The binder covers a surface made of a β-sheet edge and the neighbouring helices on the HK97-gp10 family putative phage morphogenesis protein of Senegalimassilia anaerobia.

Target sequence: MTVIVNEDNSDEWGRLFESSLRRALEEVGQVAEGYAKRLCPVDTGRLRNSITHVTGYGAKAVYIGTNVEYARYVEMGTSRHKEQPYLRPAAQNHIGQYRAIIENELRNG

Starting minibinder: PPSPEEEARYLEAFAEKTGFDGPPSEIDLGFIYVDEDGNLWSGSEEDAPEDALRFSLDLPEADIERLRALQ

Predicted complex (target, then binder):
């Protein structure tokens, strides 16, 4: 029994599950990136154009963000300027949509 | 929420993908994360972990077991 479980299709189902989850998170990342770009304050477009997403090696997360050095001050504000969040709302305000993407992909994967 | 080690890997991957010259810890990221119990978390790396939003995914037990098995 134990040997059969270790050598049966469970490894294949595990790889298919991981692949499906990674695919779901990539789709979530694309959607979240779009929201972040729409919410992003626009001056020269530098910040908005730099917004992207990264899925990781562990297939458990997707991150959205930007490589622009002043981005965190836009998001969080400073003592002199009010915050203008775009990453937090992109991640948090659509969690139901992200849930549905993940559930649908895992159901059909 | 992701562990500090997972966050560090994602920060490094993000810096590499985007060509960020500075320390990865200066990058501001939002995240969407699935934990081993089937919870979907969303938040920002700059926020405290307890401020992240959590939503339970509607998954069969077999999928929860697979989440726990991910490395």
């Amino acid at each position: 029994m134990t040997v059969i479980v270790n050598e049966d299709n469970s490894d294949e189902w595990g790889r298919l599950f991981e692949s499906s989850l990674r695919r779901a998170l990539e789709e979530v990342g694309q959607v979240a990136e779009g929201y972040a770009k729409r919410l992003c304050p626009v001056d020269t477009g530098r910040l908005r154009n730099s917004i992207t997403h990264v899925t990781g090696y562990g297939a458990k997360a997707v991150y959205i963000g930007t490589n622009v050095e002043y981005a965190r001050y836009v998001e969080m504000g400073t003592s002199r300027h009010k915050e203008q969040p775009y990453l937090r709302p992109a991640a948090q305000n659509h969690i139901g949509q992200y849930r549905a993407i993940i559930e649908n992909e895992l159901r059909n994967g | 929420p992701p562990s500090p080690e997972e966050e560090a890997r994602y920060l490094e991957a993000f810096a590499e993908k985007t060509g960020f010259d500075g320390p990865p810890s200066e990058i501001d990221l939002g995240f969407i994360y699935v934990d081993e119990d089937g919870n979907l978390w969303s938040g920002s790396e700059e926020d405290a972990p307890e401020d992240a939003l959590r939503f339970s995914l509607d998954l069969p037990e077999a999928d929860i077991e697979r989440l726990r098995a991910l490395q």

All structures and outcomes here come from computational prediction of the interface, not from measurement. Each round mutates the binder and compares it with the baseline, the best design so far.

What does E26A+D63L do? The loop backbone at E26 hydrogen-bonds to target R72, and D63, in the second helix, lies against target F17. Predicted affinity holds steady. L63 meets target L106 instead, and binder S25 takes over the bond to R72, so contacts seem merely to be traded.

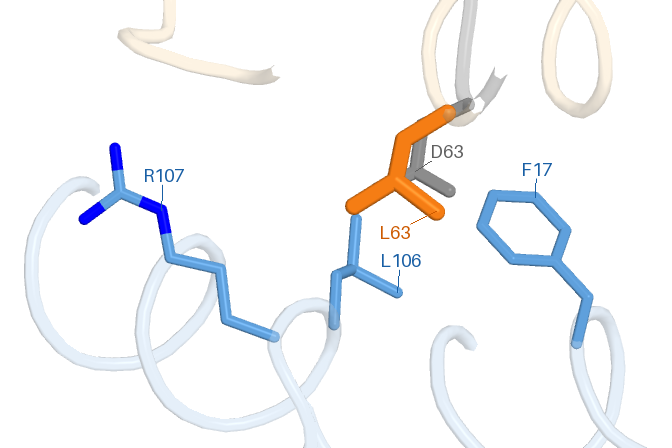
D63L near target F17, L106 and R107, with the old side chain gray, the new one orange and target residues blue. In every panel, a dashed line is a polar contact in that particular model; the text counts only contacts that most of the models share.

How does Y10L+D58F fare? Y10, in the first helix, rests on target T55, G56, A61 and Y63, hydrogen-bonding to the backbone of G56 and A61. The loop backbone at D58 bonds to target E103. The modelled interaction gets weaker. F58 keeps its bond, but L10 touches only target V54 and Y63. Losing tyrosine's reach and hydroxyl is a plausible cause.

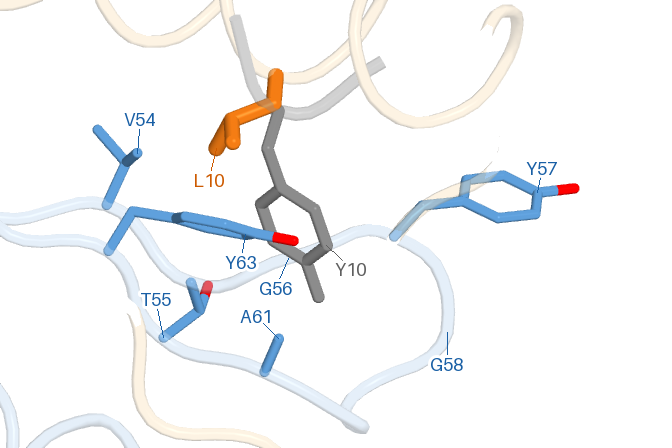
Y10L beside target V54, T55, G56, A61 and Y63.

What follows from P2D+F20V, both in loops? P2 grazes target Y63, and F20 leans on target N67. The variant underperforms in silico. D2 finds no lasting partner, while V20 still meets N67 and adds a backbone bond. Binder Y10 loses its hydrogen bonds, which may explain the decline, though either mutation could be responsible.

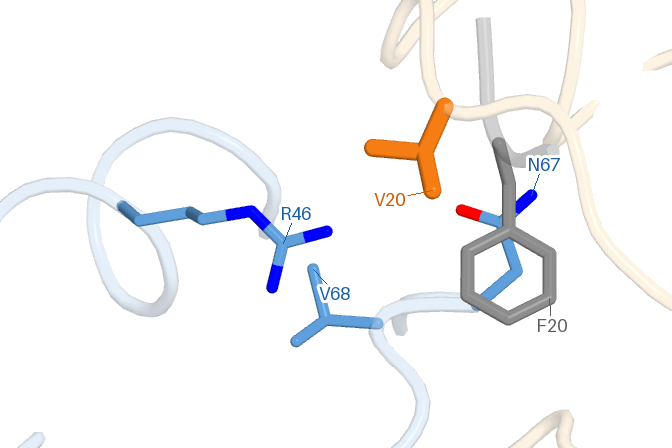
F20V near target R46, N67 and V68, with the old binder laid onto the new pose.

What about D58S alone? D58 holds target E103 through its backbone. Predicted affinity stays about level. Serine makes the same bond, as phenylalanine did, suggesting that this contact needs no particular side chain.

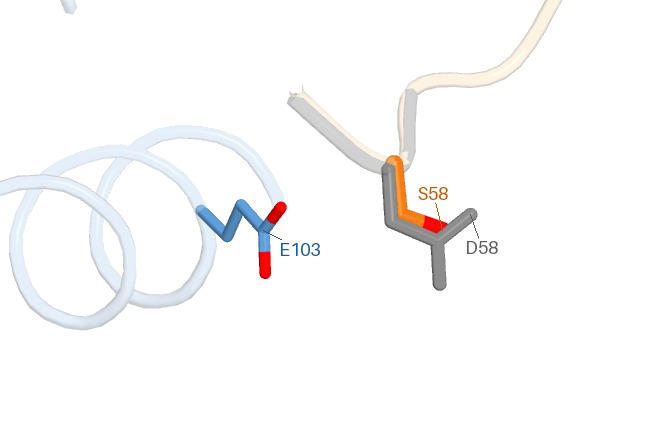
D58S beside target E103.

Where does L29Y+S42V lead? L29, in the first strand, sits on target Y63. S42, in the second, touches and hydrogen-bonds to target A91 and Q92. The modelled interaction is essentially unchanged. Y29 stays on Y63, and V42 gives up the hydrogen bonds but reaches target I95. Gains and losses may cancel.

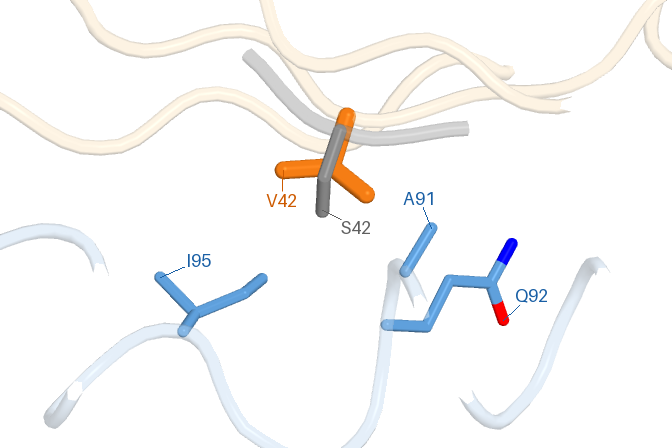
S42V with target A91, Q92 and I95.

And D28T+L29Y? D28, in the first strand, touches target R72 and L87 and lies near the like-charged target E75, while L29 contacts target Y63. Predicted affinity increases, making this the new baseline. T28 adds contact with target A71 and pairs its backbone with target T66, while Y29 remains on Y63. Threonine suits a strand and removes the charge repulsion, a likely benefit, although it is not tested alone.

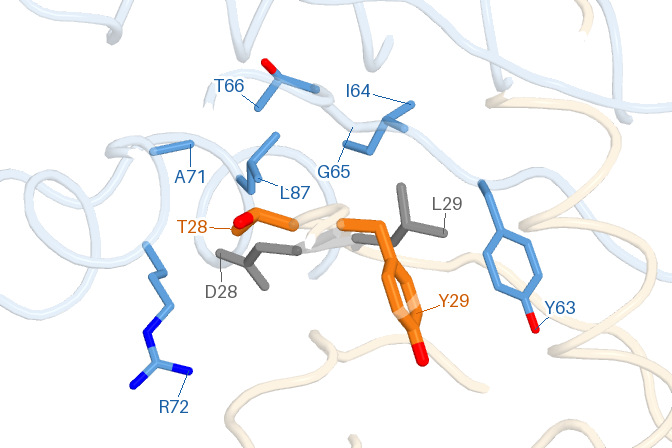
D28T+L29Y among target Y63, T66, A71, R72 and L87.

What happens with E6Y+L40D? E6, in the first helix, forms a salt bridge with target K60. L40, in the second strand, nestles against target I95, Y98, R99 and I102. The modelled interaction gets far weaker, and the binder can no longer be placed with confidence. Burying a charge in a largely hydrophobic patch is probably costly, but tyrosine also cannot form the salt bridge.

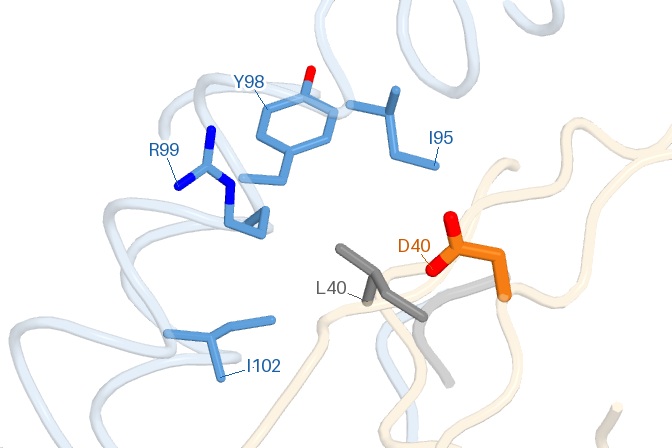
L40D near target I95, Y98, R99 and I102, with the variant laid onto the earlier design's pose.

How does Y10L+R66K compare? Y10 contacts target T55, A61 and Y63 and bonds to the A61 backbone. R66, in the second helix, lies on target W13, G14 and F17. This pair underperforms in silico. K66 keeps those partners, whereas L10 again touches only target V54 and Y63, and binder E6 loses its salt bridge. The repeated pattern points toward Y10L, though it always has a companion mutation.

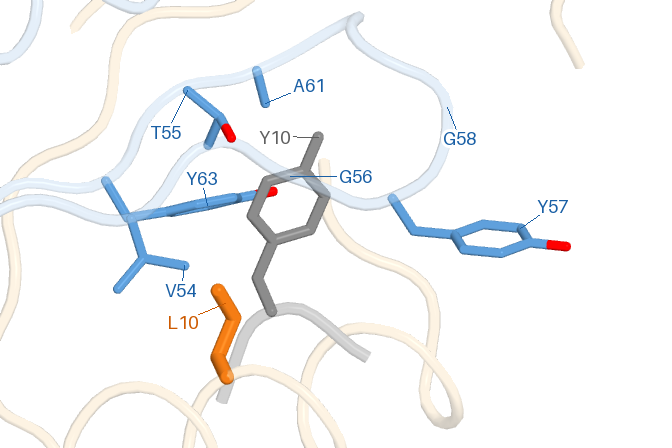
Y10L with target V54, T55, A61 and Y63.

What is the effect of Y29I? The ring of Y29 lies against target Y63. Predicted affinity decreases. I29 still touches Y63, but neighbouring binder T28 loses target A71. Since leucine and tyrosine both serve here, isoleucine's branching near the backbone may fit less well.

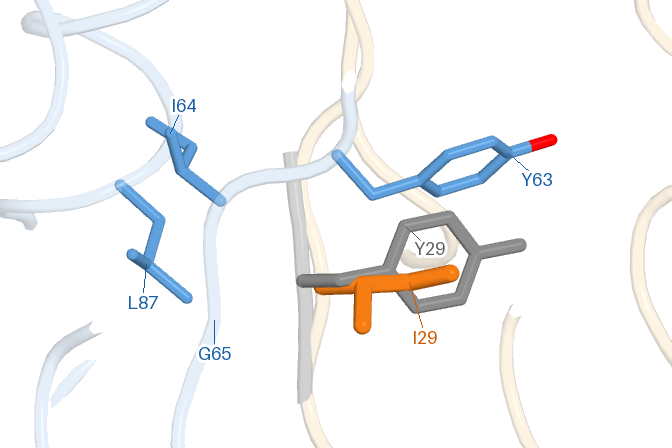
Y29I near target Y63, I64, G65 and L87.

What does Y33D bring? Y33, further along the first strand, touches target K60 and A61. The variant performs on a par with the baseline in silico. D33 retains only A61 and makes no salt bridge with K60, so the ring appears dispensable and the charge brings no evident benefit.

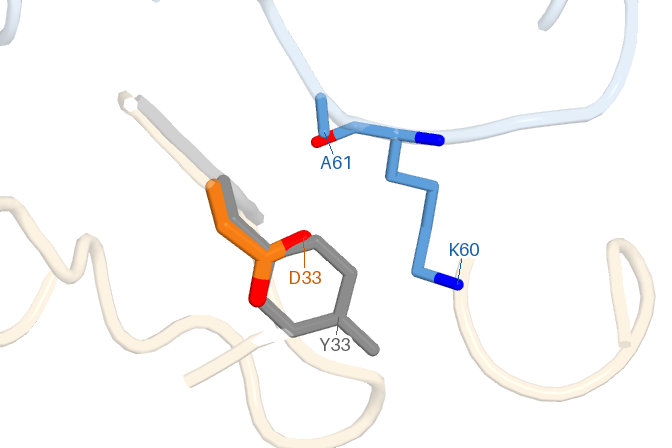
Y33D beside target K60 and A61.

What comes of the loop mutations I27Y+L57E? I27 only brushes target T66 and N67, while L57 rests on target R99 and I102. The modelled interaction weakens. Y27 settles onto T66 and N67, but E57 makes no lasting contact, and binder D47 loses a salt bridge to target R88. The lost hydrophobic contact at 57 may outweigh what the ring adds.

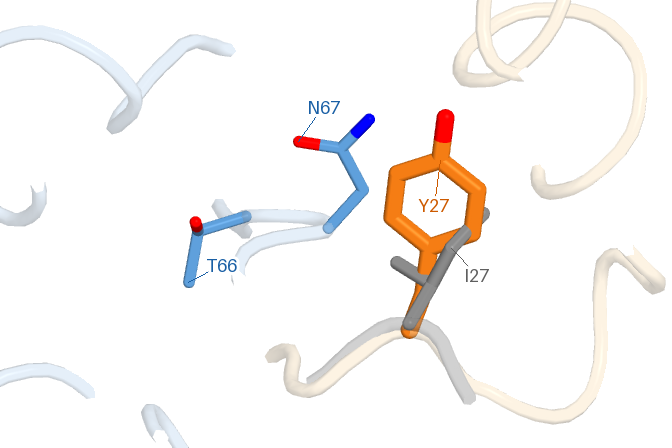
I27Y against target T66 and N67.

How does S3T+G30A turn out? S3, near the N-terminus, has no consistent target partner, and G30, in the first strand, pairs its backbone with target I64. The variant outperforms the baseline in silico and replaces it. T3 remains unengaged, while A30 keeps the pairing and touches target L87. Its methyl group probably fills a small hydrophobic gap.

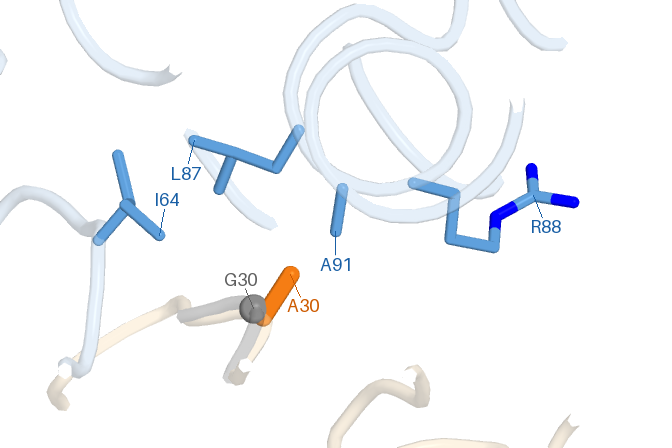
G30A with target I64, L87, R88 and A91.

What results from A30G+V34I? A30 touches target L87 and pairs with target I64, and V34, in the same strand, pairs its backbone with target K60. Predicted affinity decreases. Both pairings survive and I34 reaches target I102, but G30 loses L87. This fits a useful role for the methyl group, although V34I could share the cost.

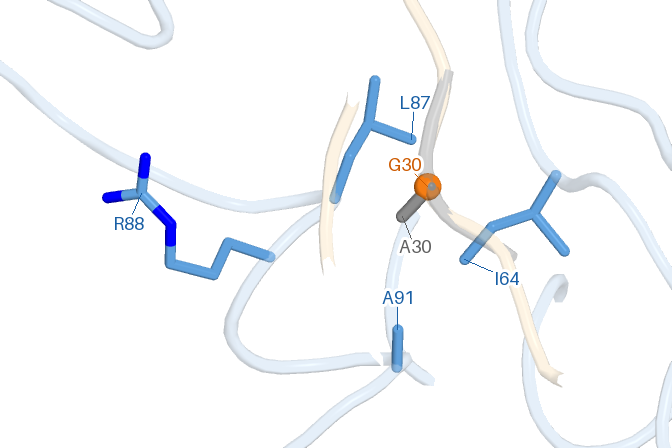
A30G with target I64, L87, R88 and A91.

What does S42V do by itself? S42 now touches target Q92 and hydrogen-bonds to the backbone of target A91 and Q92. The modelled interaction gets stronger, and the mutation joins the baseline. V42 fits against target A91, Q92 and I95, so hydrophobic contact apparently outweighs the hydrogen bonds here. Its earlier neutral showing, alongside L29Y in a different baseline, suggests that context matters.

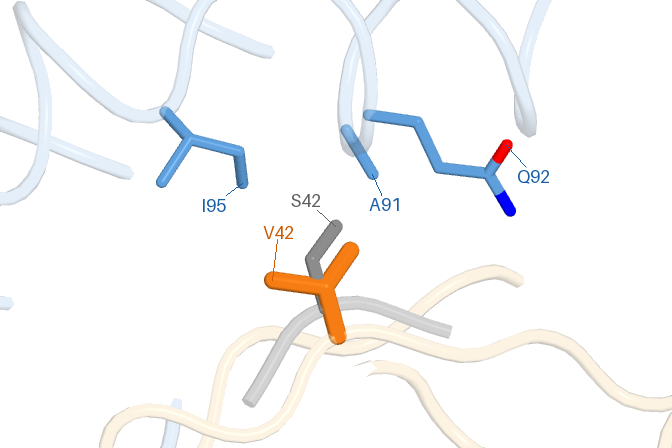
S42V against target A91, Q92 and I95.

What about A13I+E45M? A13, in the first helix, just grazes target V54, and E45, in a loop, forms a salt bridge with target R72. Predicted affinity is about the same. I13 reaches target V54 and Y57, and M45 moves to target M76. The added hydrophobic contact may simply offset the lost salt bridge.

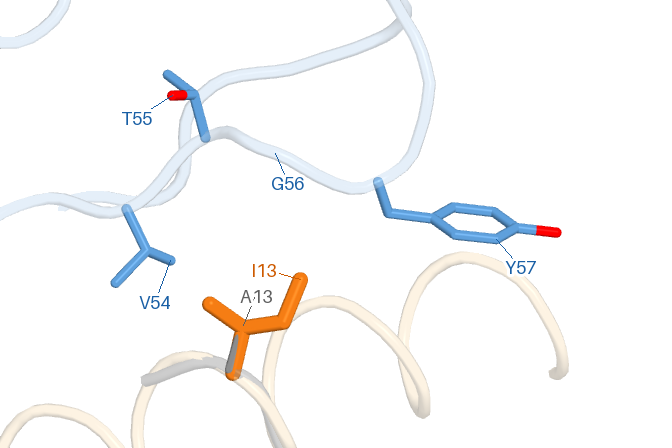
A13I near target V54, T55, G56 and Y57.

How does F14V fare? F14, in the first helix, spans target T52, V54, G65 and T66. The variant underperforms in silico. V14 keeps the others but falls short of T52, suggesting that this stretch of sheet needs a large side chain to cover it.

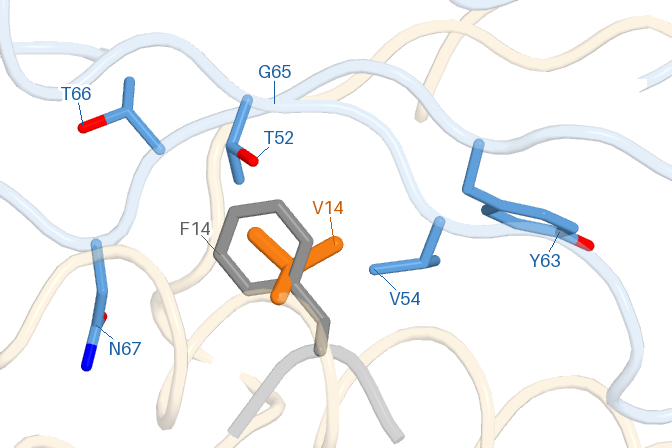
F14V over target T52, V54, G65 and T66.

The best design carries S3T+D28T+L29Y+G30A+S42V. Its interface is confidently modelled, and its predicted affinity is far higher than that of the starting binder.

Final sequence: PPTPEEEARYLEAFAEKTGFDGPPSEITYAFIYVDEDGNLWVGSEEDAPEDALRFSLDLPEADIERLRALQ

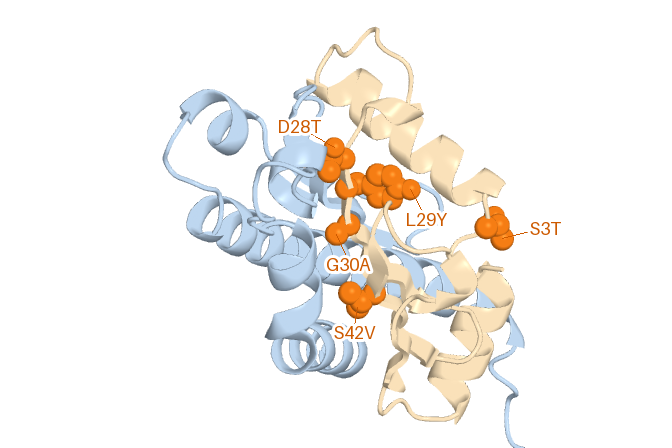
The final complex, with the target pale blue, the binder pale orange and side chains that differ from the start as orange spheres.

The predictions favor a binder strand that extends the target's sheet, with binder positions 28, 30, 32 and 34 pairing to target T66, I64, V62 and K60. Along it they favor an uncharged threonine at 28 near target E75, tyrosine rather than isoleucine at 29 on target Y63, and alanine at 30 against target L87. On the binder's first helix, they favor aromatic Y10, whose hydroxyl can bond to the target backbone, and bulky F14 across the sheet.

Facing the target's helices, the predictions favor valine at binder position 42 and, less certainly, leucines at 40 and 57. Binder positions 33 and 58 appear tolerant. The changes to avoid are shrinking binder Y10 or F14 and, judging from paired mutations, placing acidic side chains against the hydrophobic patch around target I95 and I102.